# A helical minibinder for an Anoxybacillus TetR regulator

The starting design was a 79-residue minibinder that laid its first and third helices across a largely helical surface of a TetR family transcriptional regulator from Anoxybacillus.

Target sequence: MKRERQKKQTRILLQQTALHLFQKQGYEQTTILQITNEAGVAKGTFFNYFRTKEEVLQSVFFSRIESICQKTMNSNNDWHKKSIPYLMS

Starting binder sequence: MSEKEKFKERIRIILKLVEKFGGELHKDYEEAKKKLKEMFKALKEKYPDDPEFRDLVDEVYDEAIDLGESIFGKKEENQ

Modelled complex:
């Protein structure tokens, strides 16, 4: 139970860190090592969540759009929307 | 099917299109933008009777483009 919350928190941290670096220095110039160092985790931890830098990029877009979609679903009342697990497997 | 379940299905379509966009933009950002615009235009045309969904598609499109520009757009000297 708490392990699943920690896993989601770590995945989000990696996404946010990667997005920050992509915006700051560019996608091509950002490495997995830079992402993990900035996030304060080991490089091996990255590969528990993402296979490639491209997957992180996709997940950043997915998470941003999922957030927008959740706002709309909340305004429709009565439904709770967890992260939609498409494209993350 | 309930209206909530219908809306969830439409959201899954949006997310699938955004995933395609994310997978293409590092290769050719301008081409990926053109494809996303075309796909979202076609998506909105499939649901003419759902203005809430059409507004969502517009908002998602704008956000996806803004995010893509922040990563791949040409930066000015004095950001």
């Amino acid at each position: 139970m708490k392990r699943e919350r920690q896993k989601k928190q770590t995945r989000i941290l990696l996404q946010q860190t990667a997005l920050h670096l992509f915006q700051k220095q560019g996608y091509e110039q950002t490495t997995i090592l830079q992402i993990t160092n900035e996030a304060g985790v080991a490089k091996g931890t990255f590969f528990n969540y993402f296979r490639t830098k491209e997957e992180v990029l996709q997940s950043v877009f997915f998470s941003r759009i999922e957030s927008i979609c959740q706002k709309t679903m909340n305004s429709n009342n009565d439904w709770h929307k967890k992260s939609i697990p498409y494209l993350m497997s | 099917m309930s209206e909530k379940e219908k809306f969830k299905e439409r959201i899954r379509i949006i997310l699938k299109l955004v995933e395609k966009f994310g997978g293409e933009l590092h290769k050719d950002y301008e081409e990926a933008k053109k494809k996303l615009k075309e796909m979202f235009k076609a998506l909105k045309e499939k649901y003419p009777d759902d203005p809430e969904f059409r507004d969502l598609v517009d908002e998602v499109y704008d956000e996806a483009i803004d995010l893509g520009e922040s990563i791949f757009g040409k930066k000015e000297e004095n950001q």

Every structure and binding effect described here was predicted by computation, not measured.

The target's Phe61, Arg64 and Ile65 lay at the centre of the interface, with its Tyr27 and Leu57 toward one end and its Thr72, Met73 and Trp79 toward the other. Each mutant was compared with the parent sequence, the best design up to that point, and a substitution was carried forward only where stated.

## The central patch and its surroundings

Binder Leu67, which lay in helix 3 against the target's Leu19, Val60, Phe61 and Arg64, was changed to Tyr. Predicted affinity, with the parent sequence as reference, was maintained. The ring kept those neighbours, reached the target's Leu57 and hydrogen-bonded to its backbone. Helix 1 lost some contact with the target's Phe61 and Ile65, perhaps offsetting the gain.

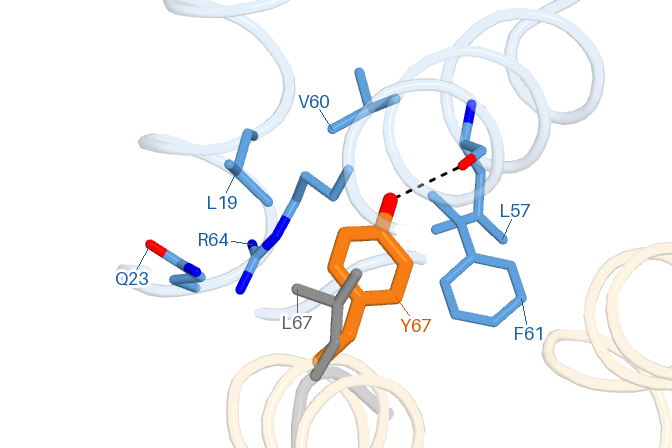
Leu67 (gray) to Tyr (orange), with the target's Leu19, Leu57, Val60, Phe61 and Arg64 in blue. Dashes in these pictures mark polar contacts in a single prediction; only those that persist from model to model count as bonds in the text.

In helix 1, binder Glu19 only grazed the target's Gln58. With Glu19 to His, the modelled binder held the target just as firmly. Histidine settled against the target's Gln58 and Phe62, but this extra contact apparently added little.

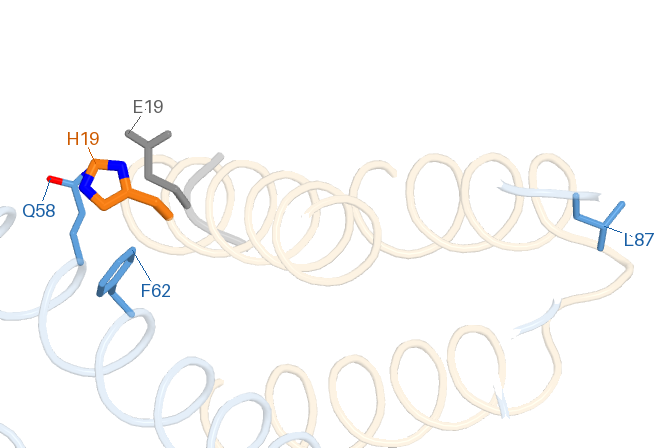
Glu19 to His beside the target's Gln58 and Phe62.

Binder Ile11, also in helix 1, touched the target's Cys69 and Met73. Engineered into the parent sequence, Ile11 to Val preserved predicted binding. The shorter side chain kept Cys69 and gave up Met73, which binder Phe7 now reached, possibly in compensation.

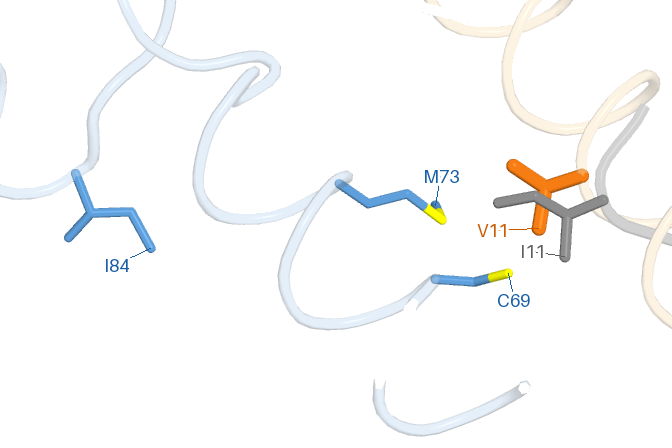
Ile11 to Val near the target's Cys69 and Met73.

Late in helix 3, binder Phe72 rested on the target's Tyr27 and Leu57. When Phe72 to Ile was modelled, the target found the binder an essentially unchanged partner. Isoleucine made no lasting target contact, while binder Ile71 took up Leu57, suggesting that the aromatic ring was dispensable.

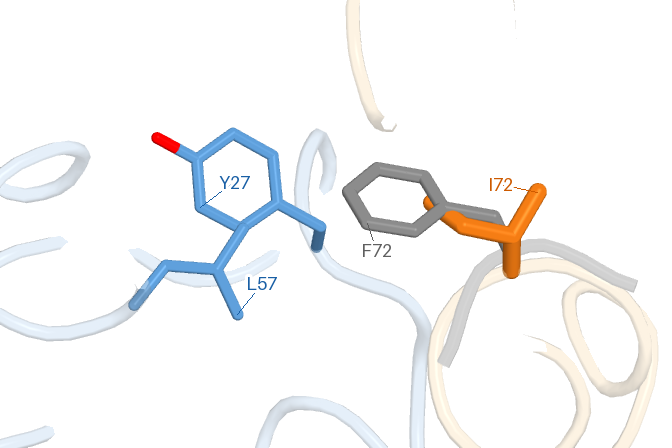
Phe72 to Ile near the target's Tyr27 and Leu57.

Binder Ala64, in helix 3, scarcely reached the target's Phe61 and Ile65. Once Ala64 to Leu was introduced, the design became a tighter binder in the prediction. Leucine engaged both residues, although binder Leu67 lost touch with the target's Val60. The larger side chain probably filled space that a methyl group had left open, shielding more nonpolar surface from water. Leu64 entered the parent sequence.

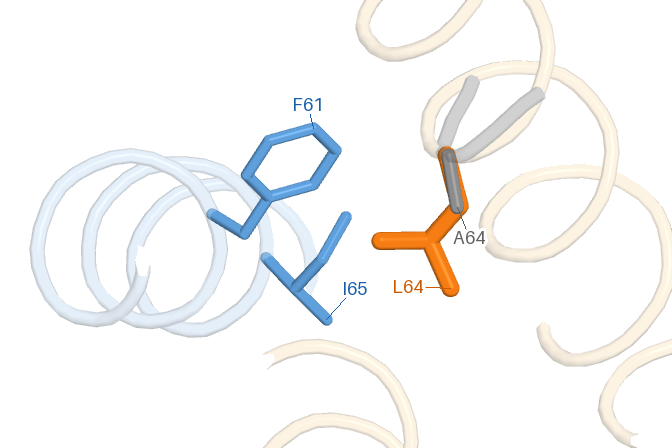
Ala64 to Leu facing the target's Phe61 and Ile65.

Binder Pro51, early in helix 3, had no persistent contact with the target. The Pro51 to Lys form was predicted to perform on a par with the parent sequence. Lysine also stayed clear of the target, which probably explained the indifference.

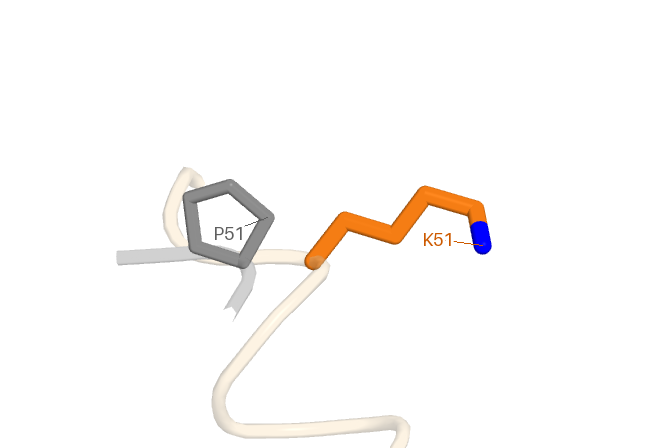
Pro51 to Lys, with no target residue close enough to be drawn.

Binder Leu67, now touching the target's Phe61 and Arg64, was changed to Glu. Predicted affinity decreased sharply relative to the parent sequence. Glutamate formed a salt bridge with Arg64 and met the target's Val60 and Phe61, but helix 1 lost contacts with the target's Met73 and Ile65. Since tyrosine had been tolerated here, the likely cost was removing water from a carboxylate in nonpolar surroundings, which an ion pair often cannot repay.

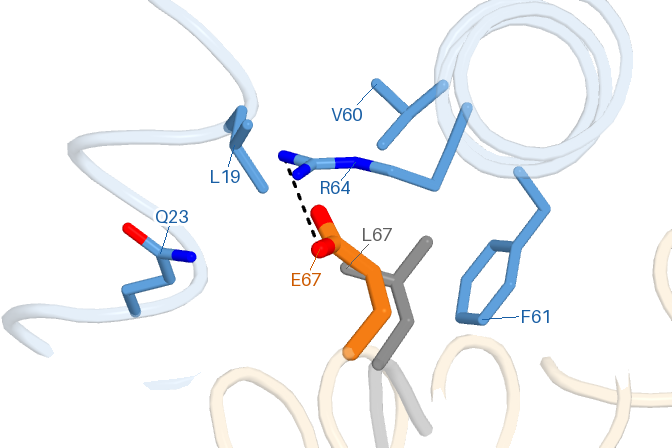
Leu67 to Glu among the target's Val60, Phe61 and Arg64.

## Helix 1 and the Tyr27 end of the site

Binder Lys8, in helix 1, lay against the target's Met73. With Lys8 to Glu, the binder was predicted to hold the target just as firmly. Glutamate only brushed the target's Met73 and His80, so neither the lysine's contact nor its positive charge seemed important.

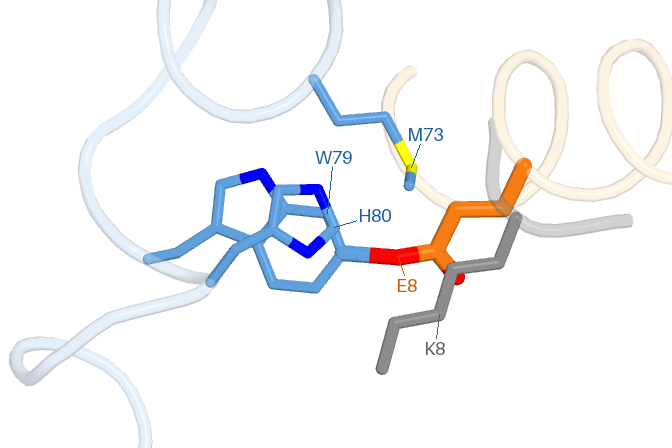
Lys8 to Glu near the target's Met73 and His80.

Further along helix 1, binder Leu15 nestled among the target's Phe62, Ile65 and Glu66. Engineered into the parent sequence, Leu15 to Ala loosened predicted binding. Alanine retained only a glancing contact with Phe62, and the binder shifted, rearranging its contacts around the target's Met73. The bulk of leucine probably helped to seat the helix.

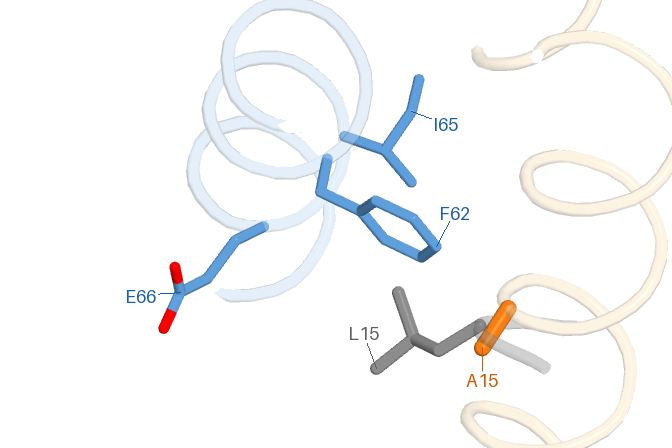
Leu15 to Ala opposite the target's Phe62, Ile65 and Glu66.

Binder Ile71, in helix 3, sat in a cluster formed by the target's Leu19, Phe22, Leu57 and Phe61. When Ile71 to Thr was modelled, the target found the binder a looser partner. Threonine kept only Phe22 from that cluster, and its backbone hydrogen-bonded to that of the target's Tyr27. Both side chains branch at the beta carbon, but the smaller, polar one apparently covered this hydrophobic patch poorly.

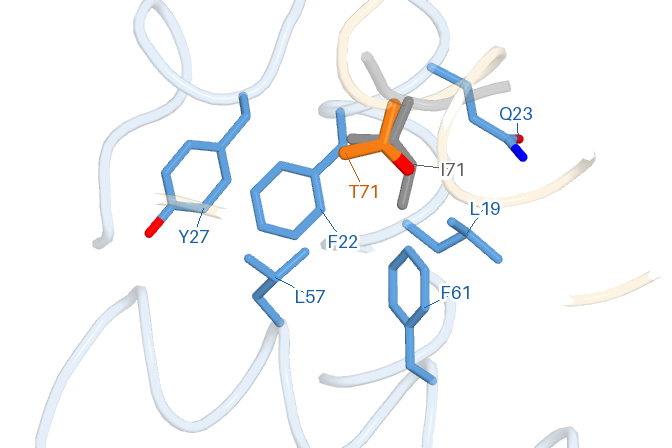
Ile71 to Thr among the target's Leu19, Phe22, Tyr27, Leu57 and Phe61.

Binder Leu25, in helix 1, touched the target's Leu57 and Phe61. Once Leu25 to Ile was introduced, the modelled binder became neither tighter nor weaker. Both contacts survived, and binder Glu19 gained a backbone hydrogen bond with the target's Gln58. Either isomer seemed to supply enough nonpolar surface.

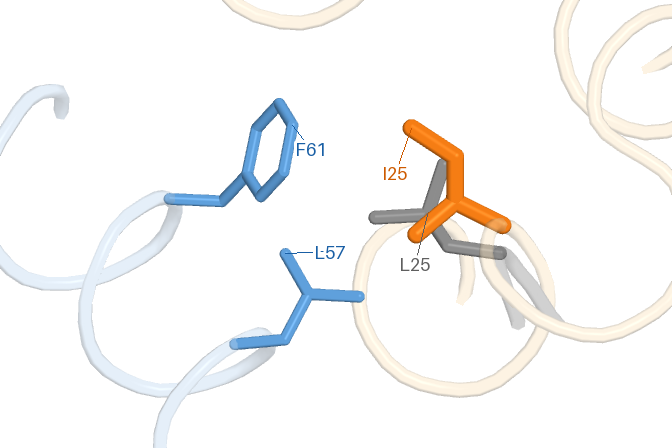
Leu25 to Ile beside the target's Leu57 and Phe61.

## Helix 3 along the target, from Arg64 to Trp79

Binder Glu63, which lay along the target's Arg64, Ile65 and Ile68 and formed a salt bridge with the arginine, was changed to Asp. Predicted affinity decreased relative to the parent sequence. Aspartate kept the salt bridge and Ile68 but, being one methylene shorter, lost Ile65. Charge alone appeared insufficient.

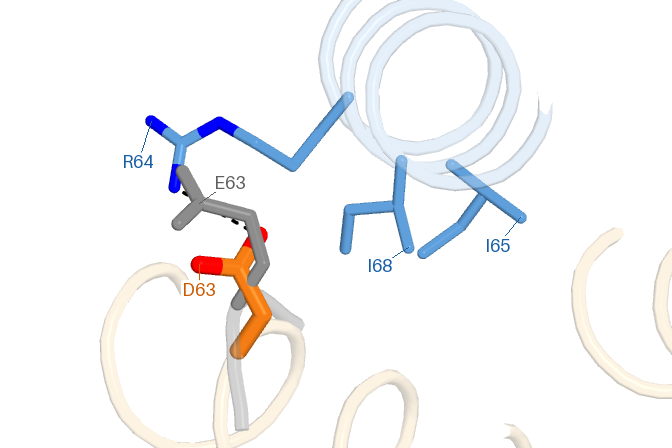
Glu63 to Asp beside the target's Arg64, Ile65 and Ile68.

The same glutamate, paired with the target's Arg64, was next exchanged for an uncharged residue of similar length. With Glu63 to Met, the modelled binder held the target far less firmly. Methionine still touched the target's Arg64, Ile65 and Ile68 but could form no salt bridge, and helix 1 contacts were rearranged. Together with the aspartate mutant, this suggested that the position needed both charge and reach.

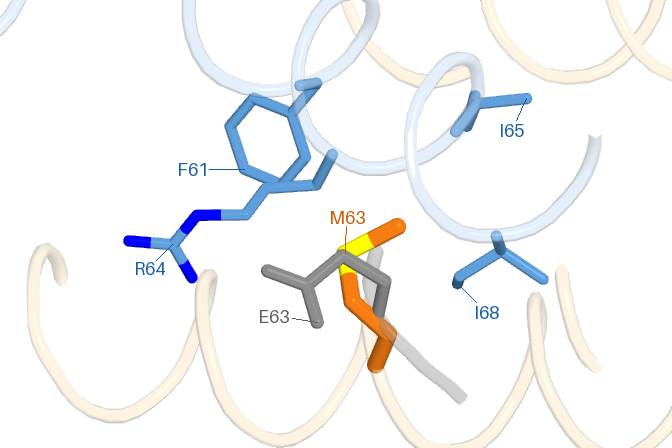
Glu63 to Met with the target's Phe61, Arg64, Ile65 and Ile68.

One turn earlier, binder Val60 rested on the target's Ile65. Engineered into the parent sequence, Val60 to Glu loosened computed binding. Glutamate still met Ile65, but binder Glu63 no longer did, and binder Glu59 and Ile11 lost the target's Ile68 and Met73, respectively. A further negative charge, facing nonpolar surface and flanked by the binder's own glutamates, probably disturbed the fit.

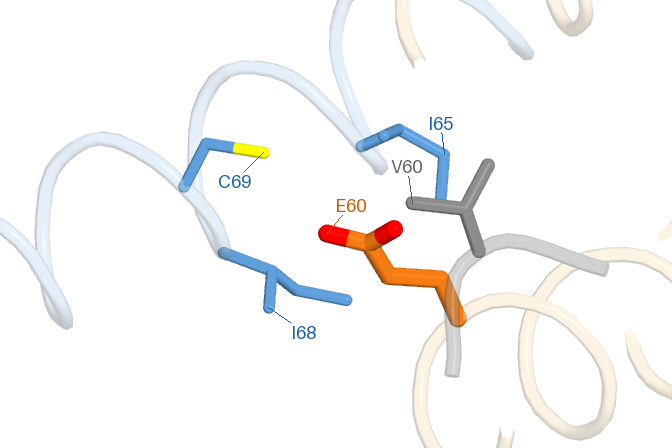
Val60 to Glu near the target's Ile65, Ile68 and Cys69.

Near the start of helix 3, binder Glu52 just skimmed Asn76 in a target loop. When Glu52 to Tyr was modelled, the target found the binder much the same partner. The ring leaned on the target's Thr72 and Asn76, but covering these polar residues apparently brought little net benefit.

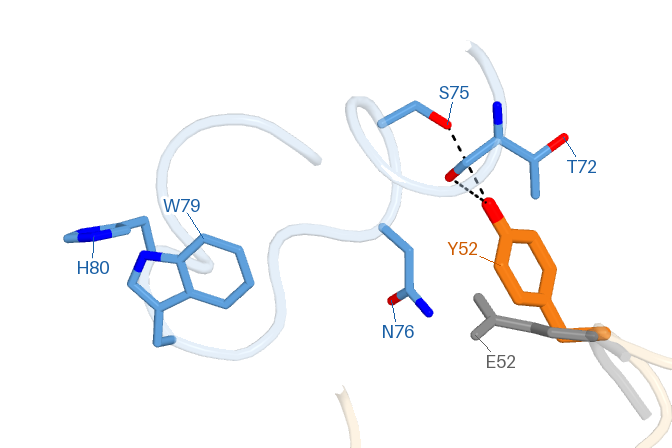
Glu52 to Tyr near the target's Thr72, Asn76 and Trp79.

In the parent sequence, binder Glu63 still bridged to the target's Arg64 and touched its Ile65 and Ile68. Once Glu63 to Gly was introduced, the design became a weaker binder in the prediction. Glycine made only faint contact with Arg64 and Ile68, and the binder shifted position. Losing both charge and reach was the likely cause, though the contacts did not explain why methionine had cost more.

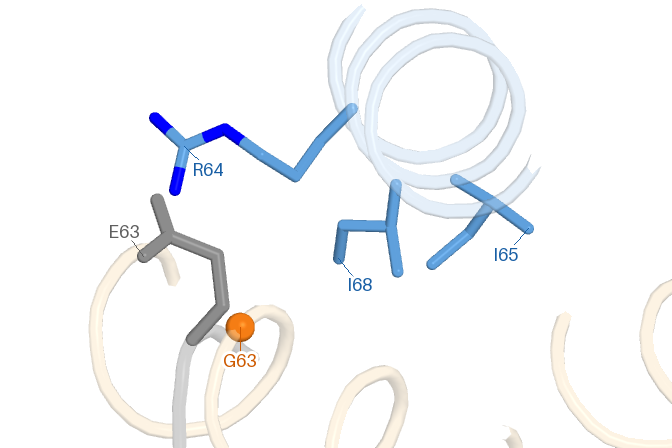
Glu63 to Gly opposite the target's Arg64, Ile65 and Ile68.

Binder Glu52, with its marginal contact to the target's Asn76, was changed to Leu. Against the target, this form was predicted to perform better than the parent sequence. Leucine touched the target's Thr72, Asn76 and Trp79. In helix 1, Lys4 and Phe7 gained contact with the target's Met73, and Lys4 with Trp79 too. Because tyrosine had also removed the charge, the benefit more likely came from a nonpolar fit against Trp79, which tyrosine had not engaged. Leu52 was carried forward.

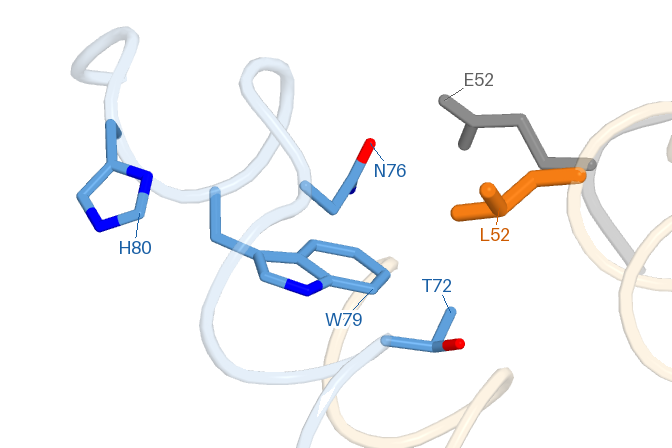
Glu52 to Leu beside the target's Thr72, Asn76 and Trp79.

Binder Val60, still against the target's Ile65, was changed to Ala. Predicted affinity was maintained relative to the new parent sequence. Alanine kept that contact, and binder Leu56 reached the target's Ile68. The position thus seemed more sensitive to added charge than to lost bulk.

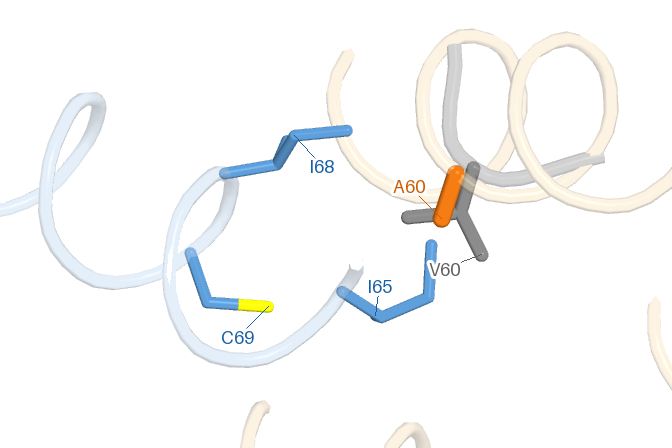
Val60 to Ala near the target's Ile65 and Ile68.

## The interface as a whole

The best design combined Ala64 to Leu with Glu52 to Leu. It was predicted to bind better than the starting design, and its interface was modelled with confidence.

Final binder sequence: MSEKEKFKERIRIILKLVEKFGGELHKDYEEAKKKLKEMFKALKEKYPDDPLFRDLVDEVYDELIDLGESIFGKKEENQ

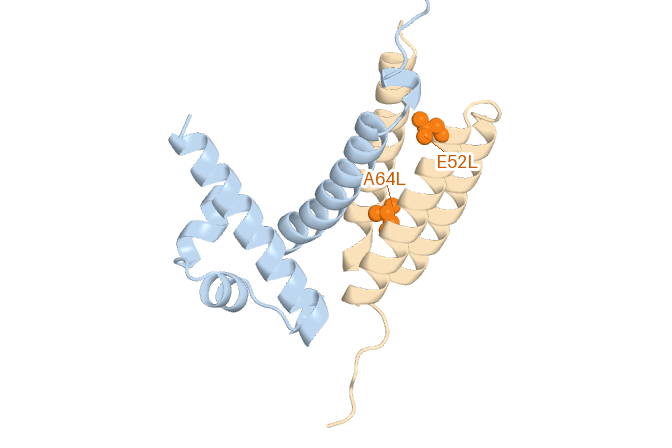
The final complex, with the target pale blue, the binder pale orange, and the side chains of Leu52 and Leu64 as orange spheres.

The predictions favored substantial nonpolar side chains along the target's hydrophobic surface: binder Leu64 against Phe61 and Ile65, Leu15 against Phe62 and Ile65, Ile71 against Leu19, Phe22 and Phe61, and Leu52 against Trp79. At binder position 63 they favored glutamate, which paired with the target's Arg64 while still reaching its Ile65. Binder position 67 accepted leucine or tyrosine, and position 60 valine or alanine, while positions 8, 11, 19, 25, 51 and 72 each tolerated the substitution tried.

The predictions argued against glutamate at binder positions 60 and especially 67, against shrinking Leu15, against a smaller, polar residue in place of Ile71, and against shortening or neutralizing Glu63. On this surface, a salt bridge or hydrogen bond appeared to be a poor trade for a good hydrophobic fit.